A nanobody against a chagasin family inhibitor

How does a small protein get a grip on a surface that mixes aromatic rings, aliphatic patches, charges and exposed backbone? Burying the greasy parts releases water, but any polar group buried alongside them needs a new partner. That was the problem posed by this site on the chagasin family peptidase inhibitor I42 from Caballeronia. The structures and changes in binding that we will look at all came from computation, and none was measured.

Here is the target: MRSTFLLACVPLALLACSTQSNPTMNAIRTITEADRGAVVEMRTGERLAVCLNENPSTGFRWALDGEARLFDIEDNRYTAASANLGSGGQTCWFLRAKGVGQEAIAFKLWRHWEGDKSIAKRFEFTASVAPSN

And here is the starting nanobody: QVQLVESGGGSVQAGGSLRLSCAASGVTGRIDSMGWFRQAPGKQREFVAAITLLFGSTYYADSVKGRFTITRDNAKNTMYLQMDSLKPEDTAVYYCNAYIELPNYRFRNYWGQGTQVTVSS

Predicted starting complex, target first:
């Protein structure tokens, strides 16, 4: 009669797996028009793409409306949806978080030569940026 | 370093024609559009015409549509405004404009010094 319970109760030590967790979060988040008014939580150094539909053949282009103080703008490029001229496409801003805080990031779709009265659409989201670990 | 230089202004009688030119130099960023604005004494600067560089599309203020024609010579980086059937109310200083991308991927308006157009009755 030998009952020996070797119960190795290793406490799940430590949720230490968070220490390597975040290089893969960079550059994969894409904000689209479906995310209008969202709060986006991120850390300094993380990247974000903001991609909005436009048809430049109409003269309308998306532009940042105001500041993006917590970000560096790393690129802005337009991609046509098809090879057909004038069919429209998508413009993307590529952003990298550089500062801690909370900031609304806003865009307007306009013909800049007609001024604010030409604004046809607005888009906005709120960035909530925490320090990197 | 961006410079916009207008030429071709002057005086003409009502019903006459003038052709403005704008030469751009020192441009290092993408040009989204070029255009013309005008300012009469005591009035705000107003839009006259624009041409986009991506598709070459043209746009006009209602007051000049059908009388003015904007064109661009890509080889010479020069823009023109042909002004026909001129009226006294077209009297203004005409400014060349270009909307140019900065290194931070924002766009900025650049302006020429302006050229006087005077239309007498």
């Amino acid at each position: 009669m030998r009952s020996t319970f070797l119960l190795a109760c290793v406490p799940l030590a430590l949720l230490a797996c968070s220490t390597q967790s975040n290089p893969t979060m960079n550059a994969i988040r894409t904000i689209t028009e479906a995310d209008r008014g969202a709060v986006v939580e991120m850390r300094t150094g993380e990247r974000l793409a903001v991609c909005l539909n436009e048809n430049p053949s109409t003269g309308f282009r998306w532009a940042l409306d105001g500041e993006a103080r917590l970000f560096d703008i790393e690129d802005n490029r337009y991609t046509a949806a098809s090879a057909n001229l004038g069919s429209g496409g998508q413009t993307c801003w590529f952003l990298r978080a550089k500062g801690v805080g909370q900031e609304a990031i806003a865009f307007k779709l306009w013909r800049h030569w007609e001024g604010d009265k030409s604004i046809a659409k607005r888009f906005e989201f709120t960035a909530s940026v925490a320090p990197s670990n | 370093q961006v410079q916009l230089v207008e030429s071709g202004g002057g005086s003409v009688q009502a019903g006459g024609s003038l052709r403005l030119s704008c030469a751009a130099s020192g441009v290092t960023g993408r040009i989204d559009s070029m255009g013309w604005f005008r300012q009469a004494p005591g009035k705000q600067r107003e839009f006259v015409a624009a041409i986009t560089l991506l598709f070459g599309s043209t746009y006009y203020a209602d007051s000049v549509k059908g009388r003015f024609t904007i064109t661009r010579d890509n080889a010479k980086n020069t823009m023109y405004l042909q002004m026909d059937s001129l009226k006294p109310e077209d009297t203004a200083v005409y400014y060349c404009n270009a909307y140019i991308e900065l290194p931070n991927y924002r766009f900025r308006n650049y302006w020429g010094q302006g050229t006087q157009v005077t239309v007498s009755s």

Residues are numbered sequentially along each chain, with no antibody numbering scheme. In the starting model, the nanobody's framework and CDR2 surrounded the target's W113, while CDR1 and CDR3 met its neighbor H112. CDR3 also lay along the target strand from I73 to N76. Each mutant was compared with the parent sequence, meaning the best design up to that point.

We begin in CDR3 with R106→N, for which predicted affinity fell. The arginine had rested against the target's L64 and hydrogen-bonded to the backbone of its G66. The shorter asparagine only grazed L64 and lost that bond, although a new one appeared between the nanobody's S57 and the backbone of the target's S57. Asparagine may have brought a polar group near a greasy patch without finding it a partner.

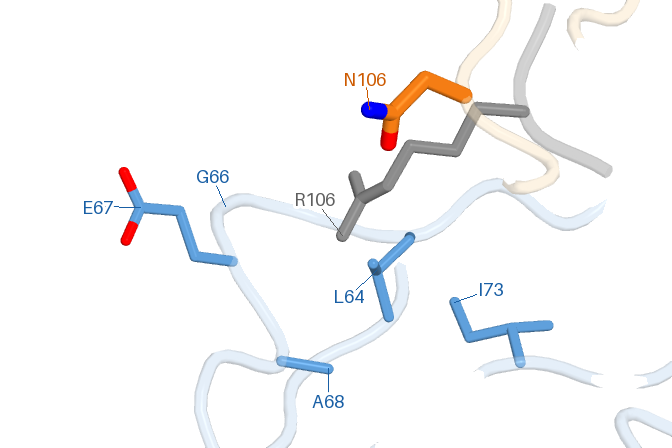
R106→N near the target's L64, G66 and I73, with the old side chain in gray, the new one in orange and target residues in blue. In every panel, a dashed line is a polar contact in that particular model; the text counts only contacts that most of the models share.

At the same position, R106→F also lowered predicted affinity. The phenylalanine kept contact with the target's L64 and reached I73, but made no bond to G66. A ring against two aliphatic residues sounds reasonable, yet its rigid shape perhaps suited this spot less well than a flexible chain.

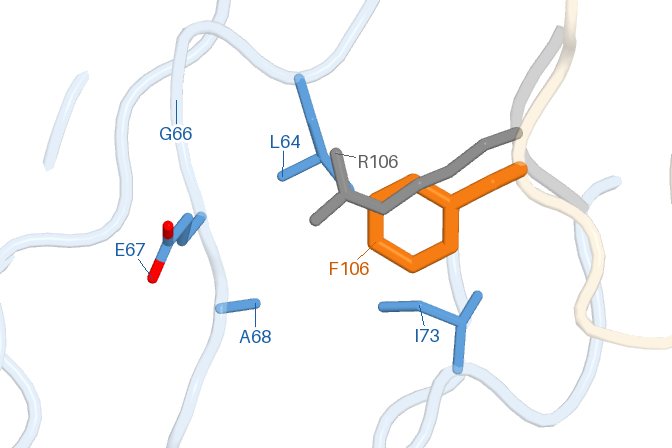
R106→F beside the target's L64, G66 and I73.

In CDR1, S33→G sent predicted affinity sharply down. The serine had hydrogen-bonded to the target's H112, and with glycine the complex could not be modelled reliably, so we have no new contacts to read. Glycine removes the hydroxyl and loosens the backbone, and either could have mattered.

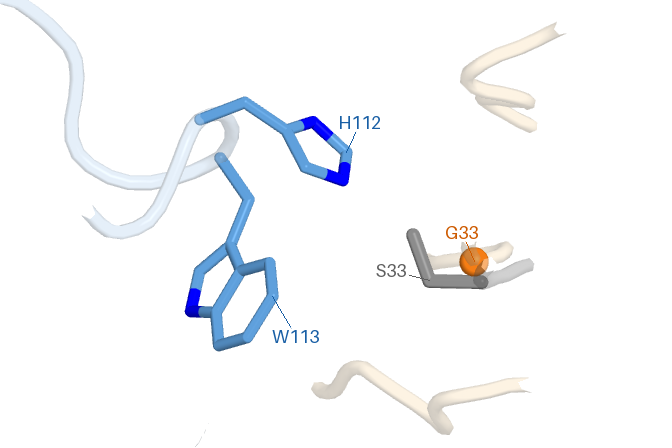
S33→G with the target's H112 and W113.

With R108→K in CDR3, predicted affinity rose. Neither arginine nor lysine touched the target consistently, and the positive charge was preserved. The nanobody's L54 gained a contact with the target's Y78, so the benefit may have been indirect. This mutant became the parent sequence.

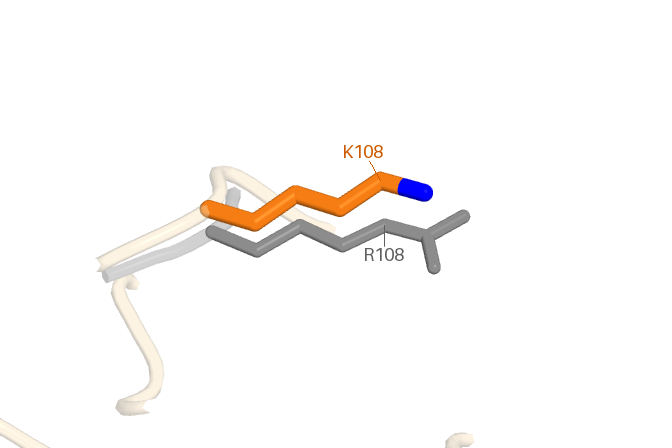
R108→K, with no target residue close enough to be drawn.

Another CDR3 mutation, L102→Q, raised predicted affinity as well. Neither side chain had a lasting partner on the target, so the contacts do not explain the gain. Possibly a polar amide was more comfortable than leucine at a position left in water. Q102 joined K108 in the parent sequence.

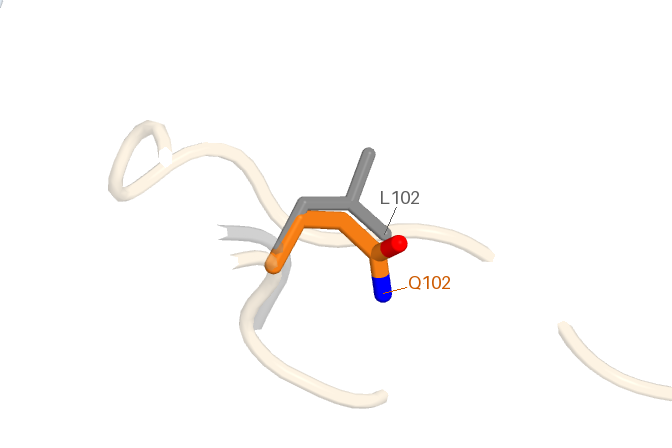
L102→Q, with no target residue near enough to appear.

On that background, R106→W produced a large fall in predicted affinity. Where arginine had touched the target's L64 and bonded to the G66 backbone, tryptophan lay against L64, G66, E67 and I73 without the hydrogen bond. Notice that it touched more of the target and still fared much worse. As with phenylalanine, the likely difficulty was accommodating a bulky ring.

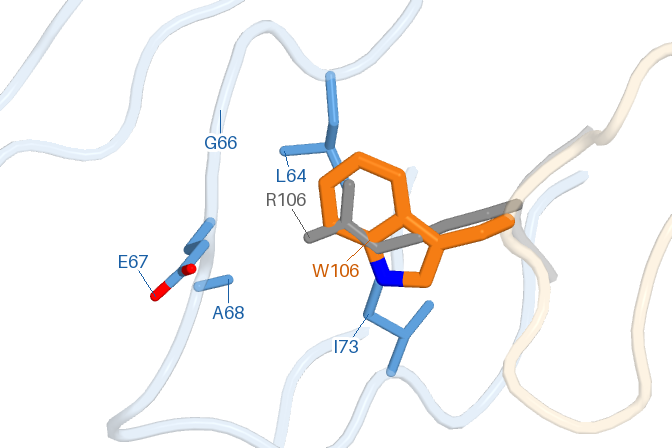
R106→W among the target's L64, G66, E67 and I73.

Over in CDR2, F55→K reduced predicted affinity. Both side chains lay against the target's P56 and S57, so the partners were unchanged. An aromatic face makes a good cover for a proline ring, however, and a thin, flexible lysine with a charged tip was presumably a poorer one.

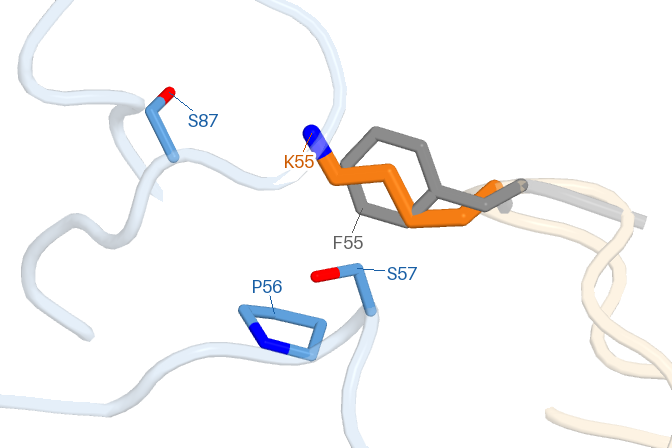
F55→K next to the target's P56, S57 and S87.

Predicted affinity dropped steeply with S33→P in CDR1. Proline pressed against the target's H112 and W113 but could not make serine's hydrogen bond to H112. The nanobody's N109 picked up a bond to that histidine, while its T52 lost contact with W113. Glycine and proline have opposite effects on backbone freedom but both lack the hydroxyl, which suggests that serine's own bond was important.

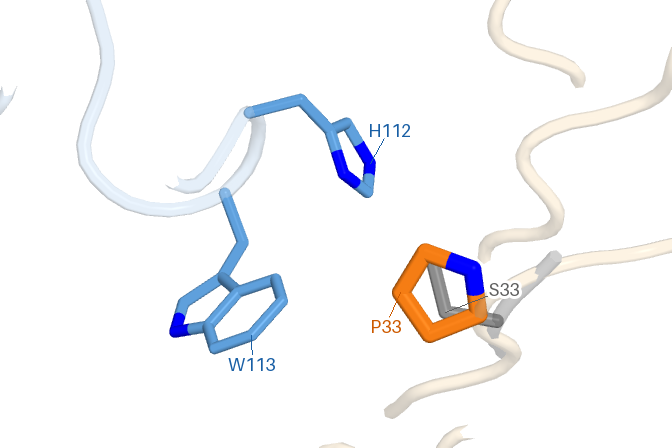
S33→P against the target's H112 and W113.

Now take a hydroxyl away from CDR3: Y105→F left predicted affinity about the same. The ring still lay along the target's I73, E74 and D75, although the tyrosine's hydrogen bond to the E74 backbone was gone. The ring therefore seemed to matter more than the bond. The parent sequence kept its tyrosine.

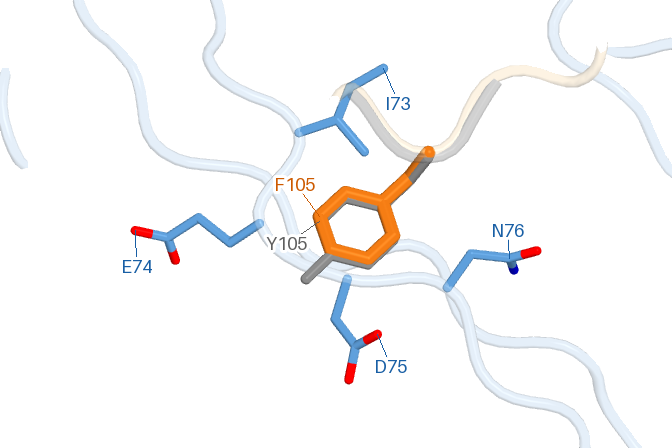
Y105→F along the target strand from I73 to N76.

For R106→V, predicted affinity was also essentially unchanged. Valine gave up both the contact with the target's L64 and the bond to G66, and merely brushed I73. This tells us that losing the bond could not by itself account for the earlier results here. A compact nonpolar group was apparently tolerated where large rings were not, although the contacts leave asparagine's penalty uncertain. Arginine stayed.

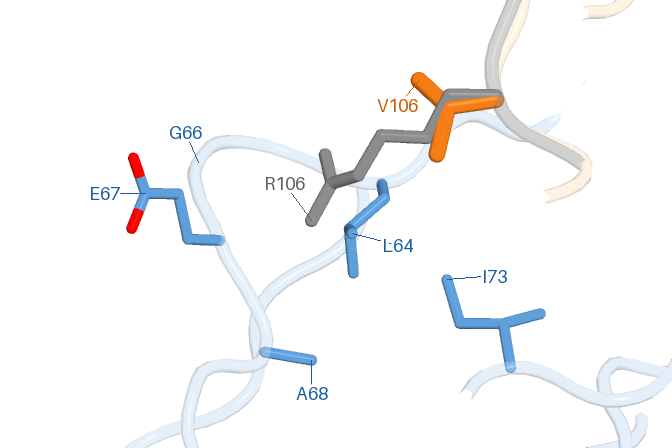
R106→V near the target's L64, G66 and I73.

Elsewhere in CDR3, Y99→V cut predicted affinity heavily. The tyrosine had leaned on the target's H112, and the valine mutant gave no trustworthy arrangement of the two proteins. A short, branched side chain probably could not replace a broad ring against the histidine, though that remains an inference without a dependable structure.

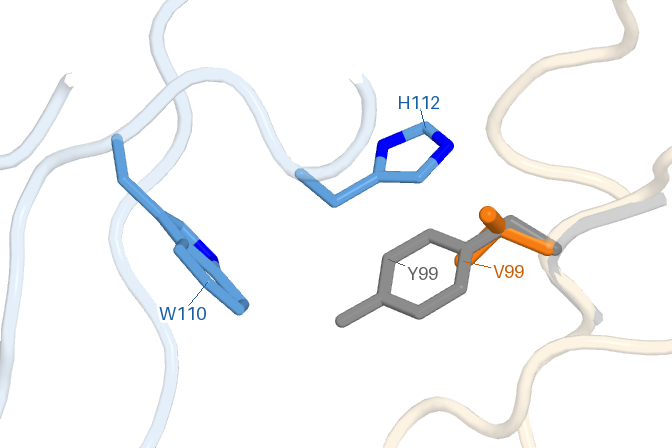
Y99→V with the target's W110 and H112.

What about D32→G in CDR1? Predicted affinity fell. The aspartate had formed a salt bridge with the target's R61, whereas glycine made no regular contact at all. The simplest reading is that the charge pair was useful, though a floppier loop could have added to the cost.

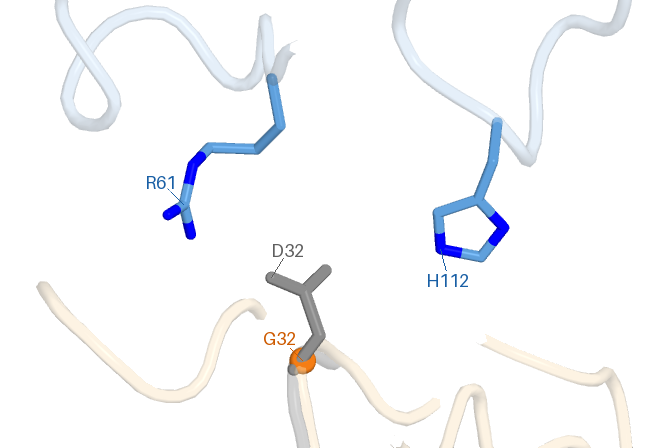
D32→G near the target's R61 and H112.

The CDR3 mutation E101→Q made little difference to predicted affinity. Glutamate had only skimmed the target's N76, and glutamine hydrogen-bonded to it. The nanobody's Y105 also gained contact with N76, and its R106 reached I73 and bonded to the E67 backbone. In exchange, R106 left L64, and the nanobody's R30 and Y105 lost their bonds to the backbones of N76 and E74, respectively. The gains and losses seem to have cancelled, and the mutation was not kept.

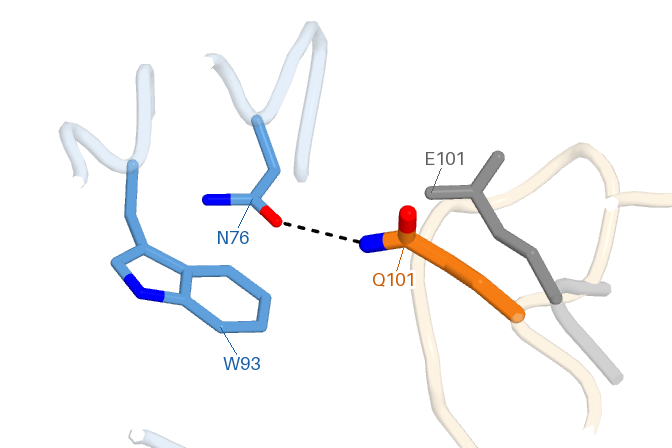
E101→Q beside the target's N76 and W93.

At the base of CDR2, A50→V brought a rise in predicted affinity. Alanine had already touched the target's W113, and valine did so with two more carbons, plausibly filling the space around the indole more snugly. The nanobody's D32 also gained a hydrogen bond to the target's H112, which may have contributed. V50 went into the parent sequence.

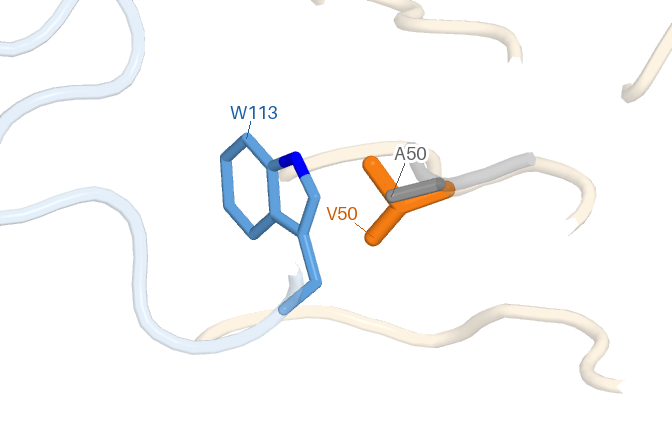
A50→V against the target's W113.

From that parent, E101→H lowered predicted affinity. Histidine both bonded to and lay against the target's N76, which glutamate had scarcely reached. The nanobody's Y99 gained a bond to the target's W110, its Y105 met N76, and its F107 met A63. But the nanobody lost the bonds from R30 to the N76 backbone and from D32 to H112, along with R106's contact with L64. As with glutamine, engaging N76 from here appeared to displace existing interactions, this time at a net cost.

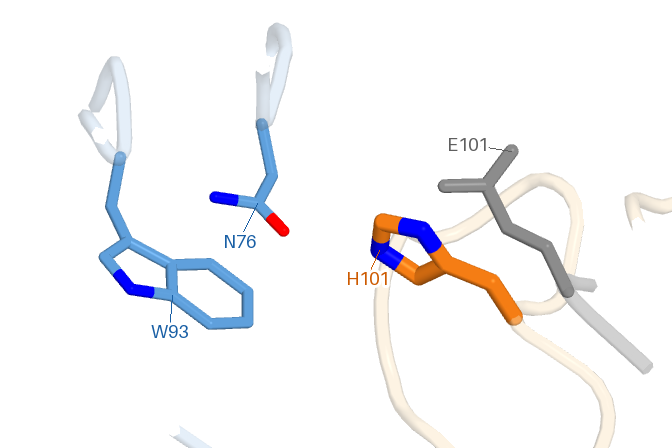
E101→H beside the target's N76 and W93.

The best design overall thus carried A50→V, L102→Q and R108→K. Its predicted affinity was far above that of the starting nanobody, and its interface was modelled with confidence.

Its sequence was: QVQLVESGGGSVQAGGSLRLSCAASGVTGRIDSMGWFRQAPGKQREFVAVITLLFGSTYYADSVKGRFTITRDNAKNTMYLQMDSLKPEDTAVYYCNAYIEQPNYRFKNYWGQGTQVTVSS

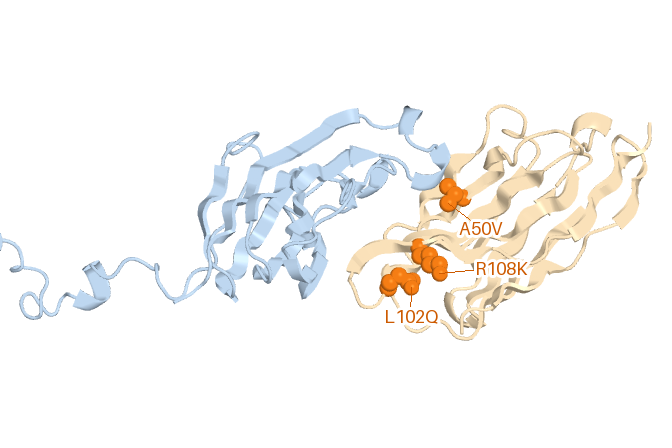
The whole final complex, with the target in pale blue, the nanobody in pale orange and the side chains that differ from the start as orange spheres.

So what does this target want from a binder? The predictions favored a close, largely hydrophobic enclosure for its W113, built from the nanobody's F37, F47, V50, T52 and Y59, with valine preferred to alanine at 50. Y59 also bonded to the backbone of the target's S57 and G59, though among these positions only 50 was varied. For the target's H112, they favored a small hydrogen-bonding serine at binder position 33 and an aromatic ring at 99. They also favored an acid at 32 to pair with the target's R61, a ring at 55 over its P56, and a ring at 105, with or without a hydroxyl, along its I73 to D75. Away from direct contact, glutamine at 102 and lysine at 108 were preferred, for less certain reasons.

The predictions argued most strongly against glycine or proline at binder position 33, valine at 99 and tryptophan at 106, and also against glycine at 32, lysine at 55 and histidine at 101. At 106, arginine or valine served, while asparagine and phenylalanine cost predicted affinity. Above all, they favored preserving and refining the fit around the target's H112 and W113 over simply adding contacts along CDR3.